An arginine on one helix of this bacterial ABM domain-containing protein sat where the two chains of an antibody Fv met, within reach of an acidic side chain from each. Nearby lay a second arginine and an exposed phenylalanine.

The target sequence: MILVTGSAIARQDSIDEVRRLSLEHVQRSRAEPGCISHAVHVDCENPLKFVFIEQWADRAALLAHFAVPASRGFARALQALVSEPTTLEVYDAARMTGL

The starting Fv: VH: DVQLQESGPSLVKPSQTLSLTCSVTGDTSEFSEWSWIRKFPGNRLEYMGYVFLETIKFYNPSLKSRISITRDTSKNQYYLDLNSVTTEDTATYYCANGYLKYWGQGTLVTVSA VL: DIVLTQSPATLSVTPGNSVSLSCRASQSVTVLLHWYQQKSHESPRLLIKYANQRMSGIPSRFRGRGRGTRFRLSINSVETEDFGMYFCQQNKDDHPTFGGGTKLEIK

Predicted structure:
Amino acid sequence: MILVTGSAIARQDSIDEVRRLSLEHVQRSRAEPGCISHAVHVDCENPLKFVFIEQWADRAALLAHFAVPASRGFARALQALVSEPTTLEVYDAARMTGL
Amino acid sequence: DVQLQESGPSLVKPSQTLSLTCSVTGDTSEFSEWSWIRKFPGNRLEYMGYVFLETIKFYNPSLKSRISITRDTSKNQYYLDLNSVTTEDTATYYCANGYLKYWGQGTLVTVSA
Amino acid sequence: DIVLTQSPATLSVTPGNSVSLSCRASQSVTVLLHWYQQKSHESPRLLIKYANQRMSGIPSRFRGRGRGTRFRLSINSVETEDFGMYFCQQNKDDHPTFGGGTKLEIK
């Protein structure tokens, strides 16, 4: 299972547009093959910070997601709306058992 | 900071494959588009395409059957191959990164018999 | 393809005067329109990203504006180092395109 975390810090004048584009992106992504979950959150301590948490079945599903034209378009549109570079981290992860 | 440098032949014969290398130094994001652009005589710029990660590619539809862009992460290099060139492919070729923020110095490639 | 039309093709100006360069898109690019300067024997230099965001180190005499299909680059009090080619570029989709350029030259 692949875990992805990402963040986008909106400029003050871009909060509504970042929210709108982010919701479109996560909702579209949930229908993609191999998407286990894809959600966006607002940081309670920074209302400008949008946090993405994603789970993908495997590397191939994640790479297919990165290739979707609408996903590429979302990444480009975000660059106009943020006050600093977006972040993205990818982990090969497994659910722990027996704890 | 990122630095890019193009390398390859300055002269290619018609019908051959034009092959260029972009060498990258400095701190780059793995999640960046690795692009090739060319400038024709008369100052027209054309975006040729990109590779993202090692497997995700976009090619300009006008070049789609002739172009290949590949990346070697172990060497911090990426490559342009343009098949079946004609004199109309004579241009200065640039590699670029960071959504076209960082550019190489450019290399002139002449296609001539 | 999204076509960018720049005008004028050539703009002659005396240093100290101000100019405005035009870029028109065949369809809306929102604010995904960028301006580059290219001097002779140099690589393109990104001046302004996302219509109006001046890059670090670019003089404040350079100002971009516009949204949708119509964009302008203004240069207040042109200096001798400003002469050269200016290009607009859009990346609204995966197929970025460039305008044909405006040559800024000494009058």

All structures and changes in binding described here were computed, and none was checked by measurement. H: and L: mark heavy and light chain residues, numbered sequentially along each chain, and residues without a prefix belong to the target.

That central arginine was R76, which formed salt bridges with H:E33 and L:D94. The heavy chain also held R72 and gathered hydrophobic side chains around F66, while the light chain lay against A77, Q79 and A80. Each mutant was made from the working design, the best so far, and compared with it.

## Mutant 1: H:F31I and L:D94I

H:F31 in CDR-H1 rested against F66 and L88, and L:D94 in CDR-L3 paired with R76. Both became isoleucine. By the model, this mutant was less likely to bind, and it was dropped. The Fv took a different pose, with H:I31 making no lasting contact and L:I94 against R59, V90 and the backbone of D92. Losing the salt bridge may have loosened the original pose, though either edit could have contributed.

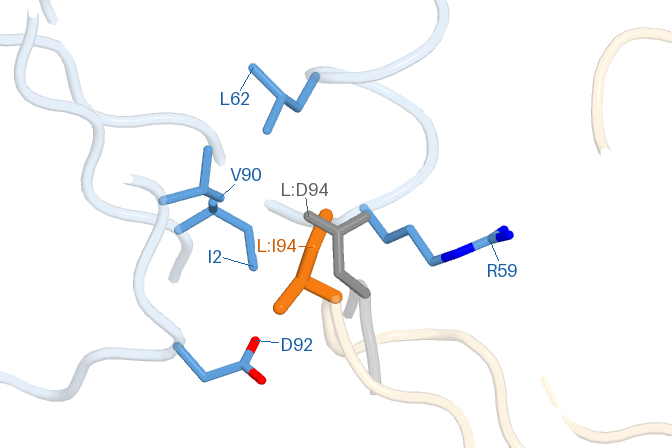
L:D94I near R59, V90 and D92, with the old binder overlaid on the new pose, the old side chain gray, the new one orange and target residues blue. Here and below, any dashes link polar atoms that lie close in one sampled model; only those that persist from model to model count as bonds in the text.

## Mutant 2: H:F52E and L:Y50I

H:F52 in CDR-H2 lay against F66 and R72, while L:Y50 in CDR-L2 covered Q79 and A80. Swapping them for glutamate and isoleucine made binding far less likely in the model. No reliable pose emerged, and neither edit was kept. Each had removed an aromatic ring, whose broad face probably suited these helical surfaces better.

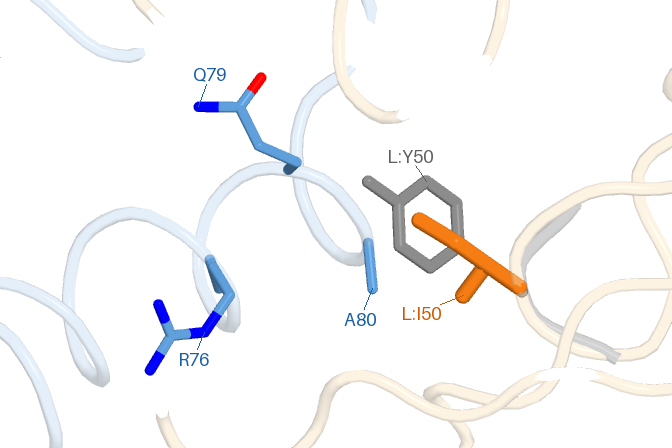
L:Y50I overlaid on the earlier pose, beside R76, Q79 and A80.

## Mutant 3: H:F31I and L:D94W

Isoleucine again replaced the H:F31 ring on F66 and L88, and this time tryptophan replaced the aspartate facing R76. The model judged the pair far less likely to bind, so it was discarded. The Fv could not be placed with confidence. Tryptophan is bulky and cannot offset an arginine's charge, a plausible but unisolated cause.

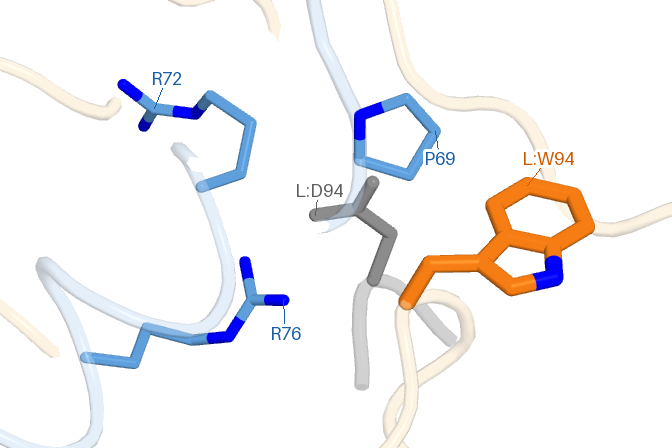
L:D94W overlaid on the earlier pose, near P69, R72 and R76.

## Mutant 4: H:I56K and L:Q53D

H:I56 in CDR-H2 touched L63, F66 and A67, and L:Q53 in CDR-L2 hydrogen-bonded to the A80 backbone. Both became charged. Predicted binding was far less likely, with no trustworthy pose, and the starting design stayed. Lysine is presumably a poor match for a hydrophobic patch, and aspartate cannot donate a hydrogen bond to a backbone carbonyl.

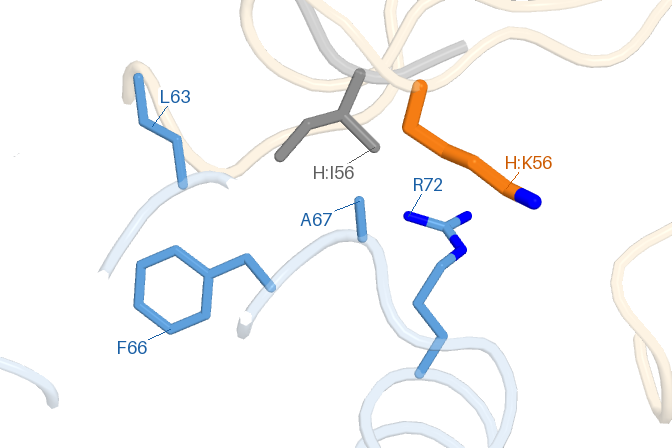
H:I56K with L63, F66, A67 and R72.

## Mutant 5: H:K101E and L:Q53R

H:K101 in CDR-H3, which had no lasting target contact, became glutamate, and L:Q53, bonded to the A80 backbone, became arginine. This mutant was more likely to bind, by the model, and became the working design.

L:R53 kept the A80 bond despite nearing the like charge of R11, and H:E101 stayed clear of the target. L:K92 gained a backbone hydrogen bond to R76, but H:E33 lost its R76 salt bridge, and both it and H:F52 stopped packing against R72. These mixed contacts do not explain the gain.

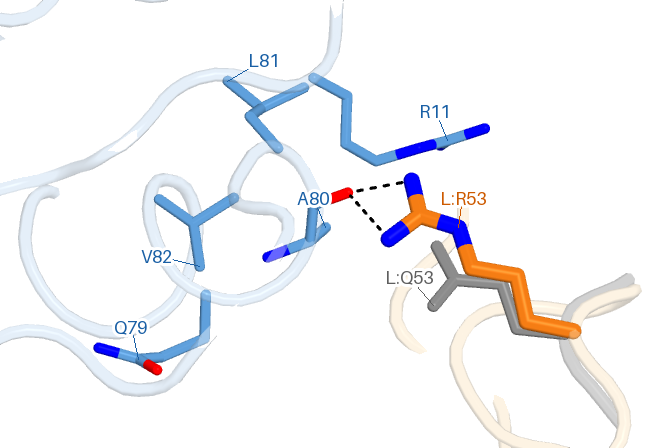
L:Q53R beside R11 and the stretch from Q79 to V82.

## Mutant 6: H:I56P

Proline replaced the isoleucine resting on L63, F66 and A67. The model rated binding less likely, and isoleucine stayed. H:P56 had no consistent hold on the target, and the salt bridge from H:E33 to R72 disappeared. Proline probably lacked the reach for this patch, and may also have bent the loop.

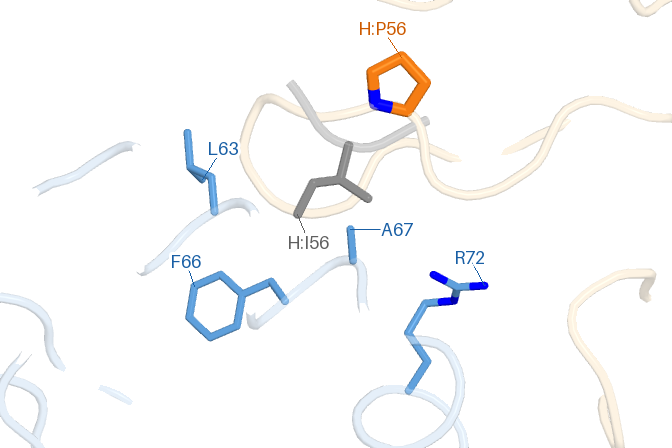
H:I56P with L63, F66, A67 and R72.

## Mutant 7: H:S29Y and L:D93N

H:S29 in CDR-H1 made no regular contact, and L:D93 in CDR-L3 by now only grazed R76. With tyrosine and asparagine in their places, the Fv was predicted to be more likely to bind. Both edits joined the working design.

H:Y29 brushed T86, T87 and L88, and L:N93 made a backbone hydrogen bond to R76 as L:K92 lost its own. H:F31 settled back onto F66, and H:E33 and H:F52 onto R72. A snugger heavy chain may explain the gain, but neither edit can claim it alone.

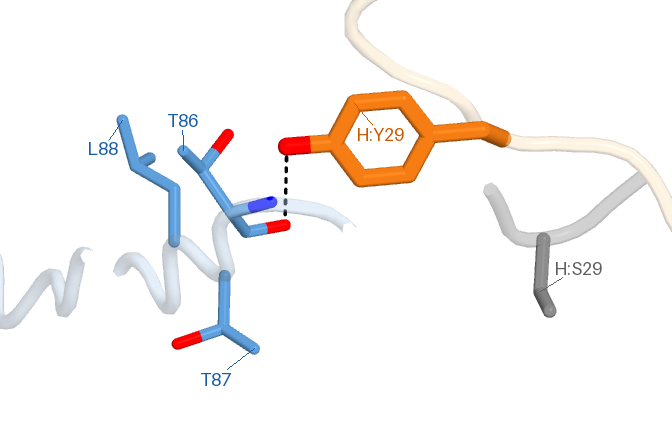
H:S29Y near T86, T87 and L88, with the old binder overlaid on the new pose.

## Mutant 8: H:F31N and H:Y50W

H:F31 now touched F66, L88 and V90, and H:Y50 in CDR-H2 hydrogen-bonded to R72. They became asparagine and tryptophan. By the model, the mutant was about as likely to bind, and it was not adopted.

H:N31 only skimmed L88. H:W50 lay against R72, which H:E33 and H:F52 no longer packed against, while L:K92 regained its R76 bond and L:R53 lost one to Q79. Tryptophan pairs well with arginine and may have offset the losses, or the H:F31 ring may have mattered little.

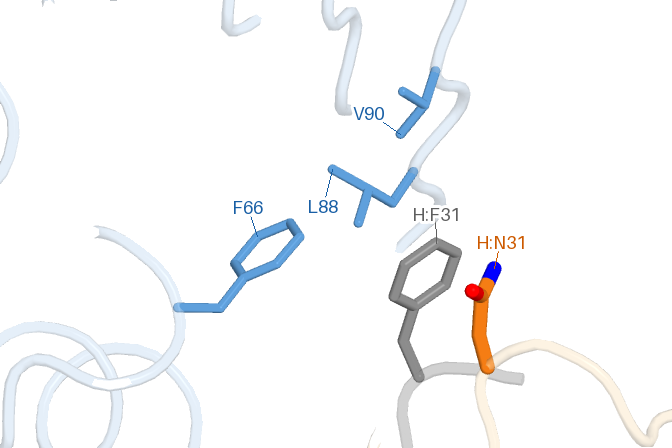
H:F31N with F66, L88 and V90.

## Mutant 9: H:F31Y

This edit added a hydroxyl to the ring on F66, L88 and V90. The modelled likelihood of binding hardly moved, so phenylalanine remained. H:Y31 kept L88 and V90 but left F66, and L:R53 lost its packing on A80 and its bond to V82. The retained ring apparently covered the strand well enough.

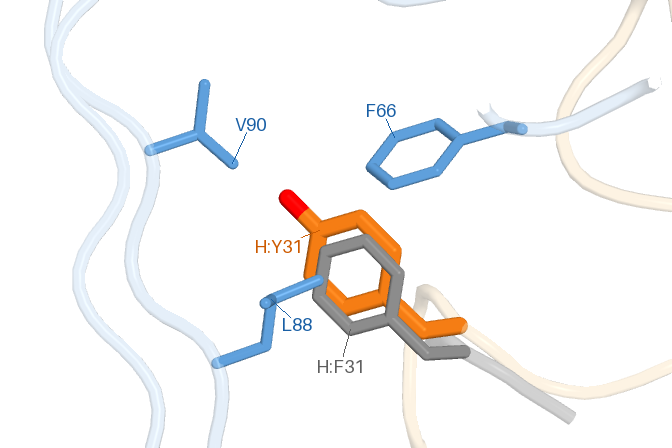
H:F31Y with F66, L88 and V90.

## Mutant 10: L:Y50L

The tyrosine spanning Q79 and A80 became leucine. Binding was far less likely according to the model, and the edit was rejected. L:L50 reached only A80, and L:R53 no longer packed there. Hydrophobicity alone seemed insufficient, perhaps because it took a flat ring to cover both helix residues.

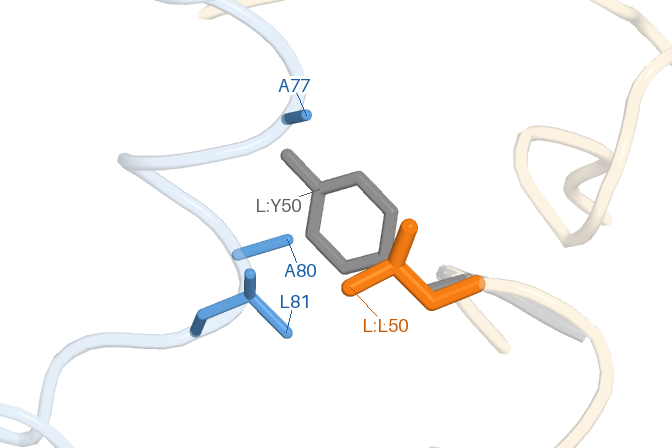
L:Y50L near A77, A80 and L81, with the old binder overlaid on the new pose.

## Mutant 11: L:R53Q

L:R53 lay on A80, close to R11, and hydrogen-bonded to the backbone of Q79, A80 and V82. Restoring glutamine left the Fv about equally likely to bind in the model, and arginine stayed. L:Q53 kept just the A80 bond. Arginine's extra bonds may have been cancelled by repulsion from R11, which also cautions against crediting it for mutant 5.

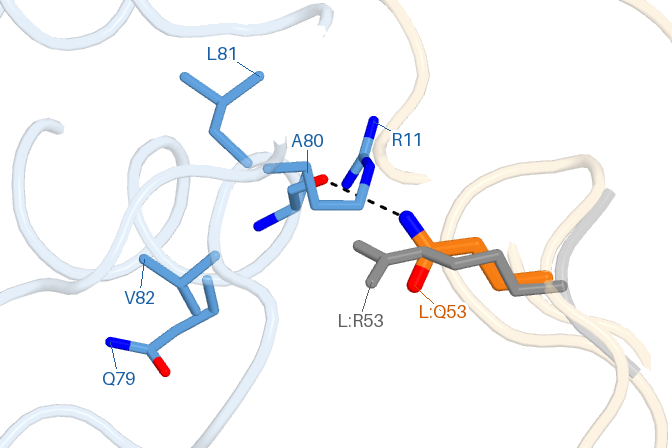
L:R53Q beside R11 and the stretch from Q79 to V82.

## Mutant 12: H:Y29N and L:D94A

Asparagine replaced the tyrosine brushing T86, T87 and L88, and alanine replaced the aspartate paired with R76. The model found this mutant far less likely to bind, and it was set aside. H:N29 just grazed T86, L:A94 scarcely met R76, and L:R53 lost its Q79 bond. The salt bridge was the likelier cost, since every replacement of L:D94 had fared worse, though always alongside another edit.

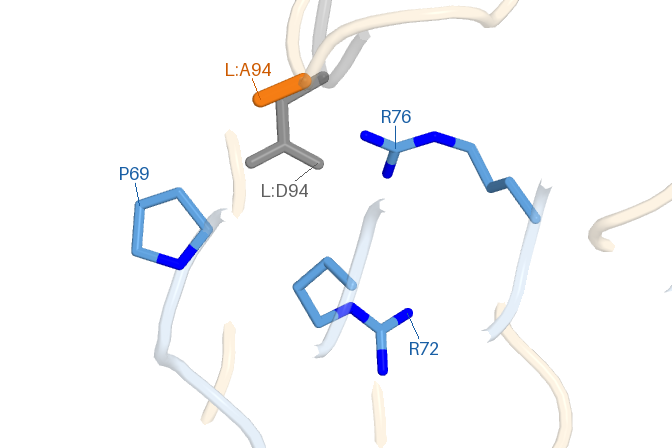
L:D94A with P69, R72 and R76.

## Mutant 13: H:I56W

H:I56, then touching F66 and A67, was enlarged to tryptophan. The result was far less likely to bind, by the model, and was not kept. H:W56 touched only A67. H:E33 and H:F52 lost their packing on R72, although L:K92 gained a backbone bond to R76. Taken with proline, this suggested that the patch needed a particular size and shape.

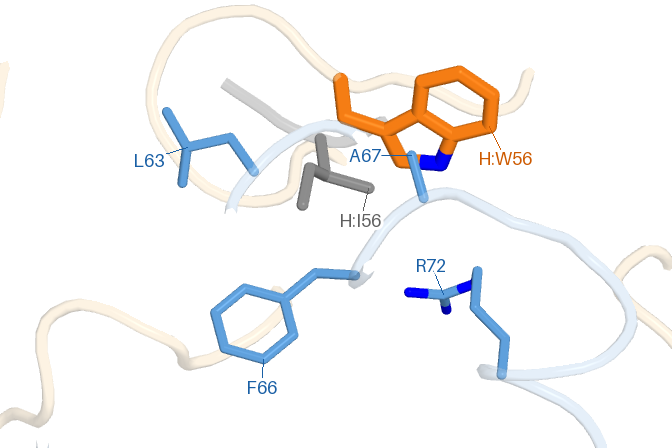
H:I56W with L63, F66, A67 and R72.

## Mutant 14: L:P96A

L:P96 in CDR-L3 had no persistent contact with the target and was changed to alanine. The model considered this mutant more likely to bind, making it the working design. L:A96 stayed off the target too, so contacts do not explain the result. Removing proline's constraint may have eased the loop that carries L:D94.

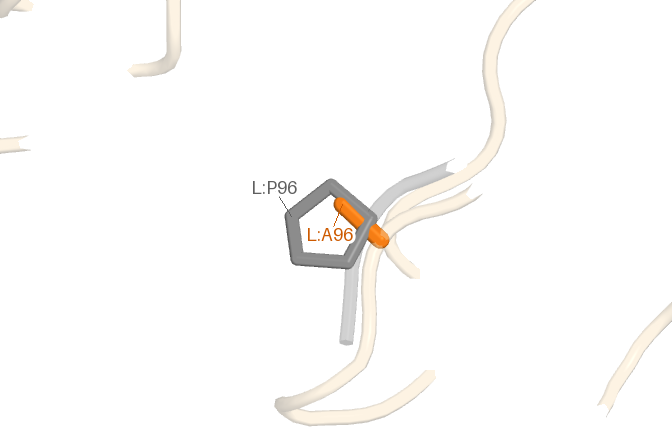
L:P96A, with no target residue near enough to draw.

## Mutant 15: L:Y50R

Arginine took the place of the tyrosine over Q79 and A80. By the model, binding became far less likely, and tyrosine was retained. L:R50 lay against A80 and L81 but missed Q79. Leucine had missed it too, suggesting that neither could reproduce the ring's fit across the helix.

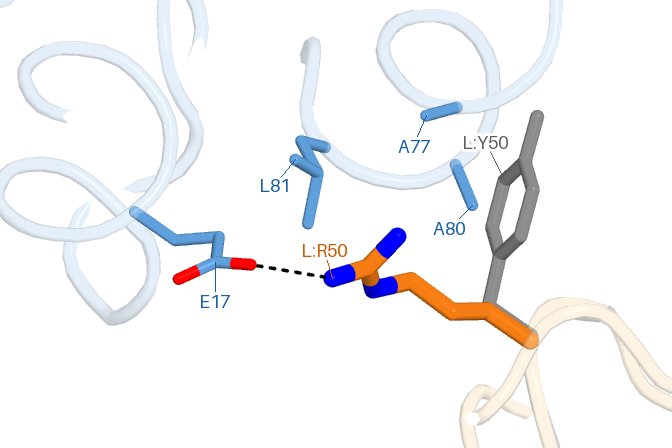
L:Y50R near E17, A77, A80 and L81, with the old binder overlaid on the new pose.

## Mutant 16: L:M55E and L:H95N

Neither L:M55 in CDR-L2 nor L:H95 in CDR-L3 touched the target consistently. With glutamate and asparagine there, the predicted likelihood of binding was essentially unchanged, and the working design stood. The new side chains also stayed off the target, probably leaving them little to affect.

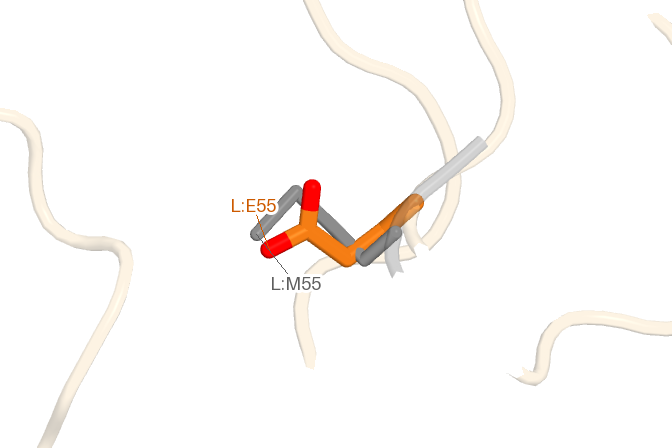
L:M55E, with no target residue near enough to draw.

## What this target wants

The best design was mutant 14, carrying H:S29Y, H:K101E, L:Q53R, L:D93N and L:P96A. By the model, it was far more likely to bind than the start, with a confidently predicted interface.

Its sequence: VH: DVQLQESGPSLVKPSQTLSLTCSVTGDTYEFSEWSWIRKFPGNRLEYMGYVFLETIKFYNPSLKSRISITRDTSKNQYYLDLNSVTTEDTATYYCANGYLEYWGQGTLVTVSA VL: DIVLTQSPATLSVTPGNSVSLSCRASQSVTVLLHWYQQKSHESPRLLIKYANRRMSGIPSRFRGRGRGTRFRLSINSVETEDFGMYFCQQNKNDHATFGGGTKLEIK

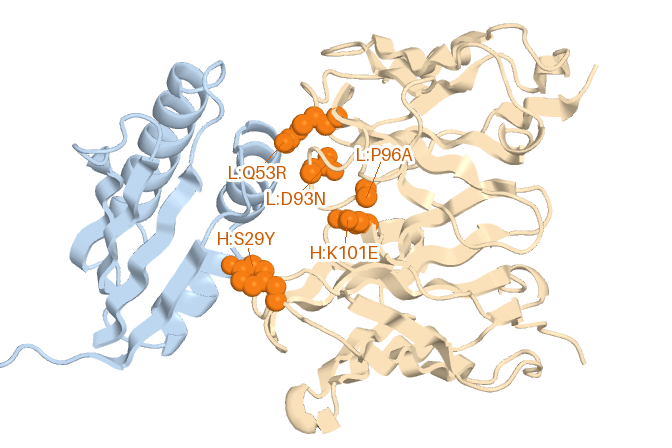
The final complex, with the target pale blue, the binder pale orange and side chains that differ from the start as orange spheres.

The predictions favored acidic partners for the two helical arginines, with L:D94 on R76 and H:E33 on both R72 and R76, although H:E33 was never edited. Around F66 they favored hydrophobic packing from H:F52, H:L53 and a medium-sized, branched H:I56. Over Q79 and A80 they favored tyrosine at L:50, with the unedited H:Y99 and L:L32 on the same helix.

There was more freedom at H:31, where phenylalanine and tyrosine did equally well, and at L:53, where glutamine or arginine could bond to the A80 backbone. The gains came from edits at the rim or away from the target, and only L:P96A was isolated as a cause.

The predictions argued against leucine or arginine at L:50 and proline or tryptophan at H:56. With less certainty, because those edits came in pairs, they also argued against putting charges on the F66 patch or taking the aspartate away from R76.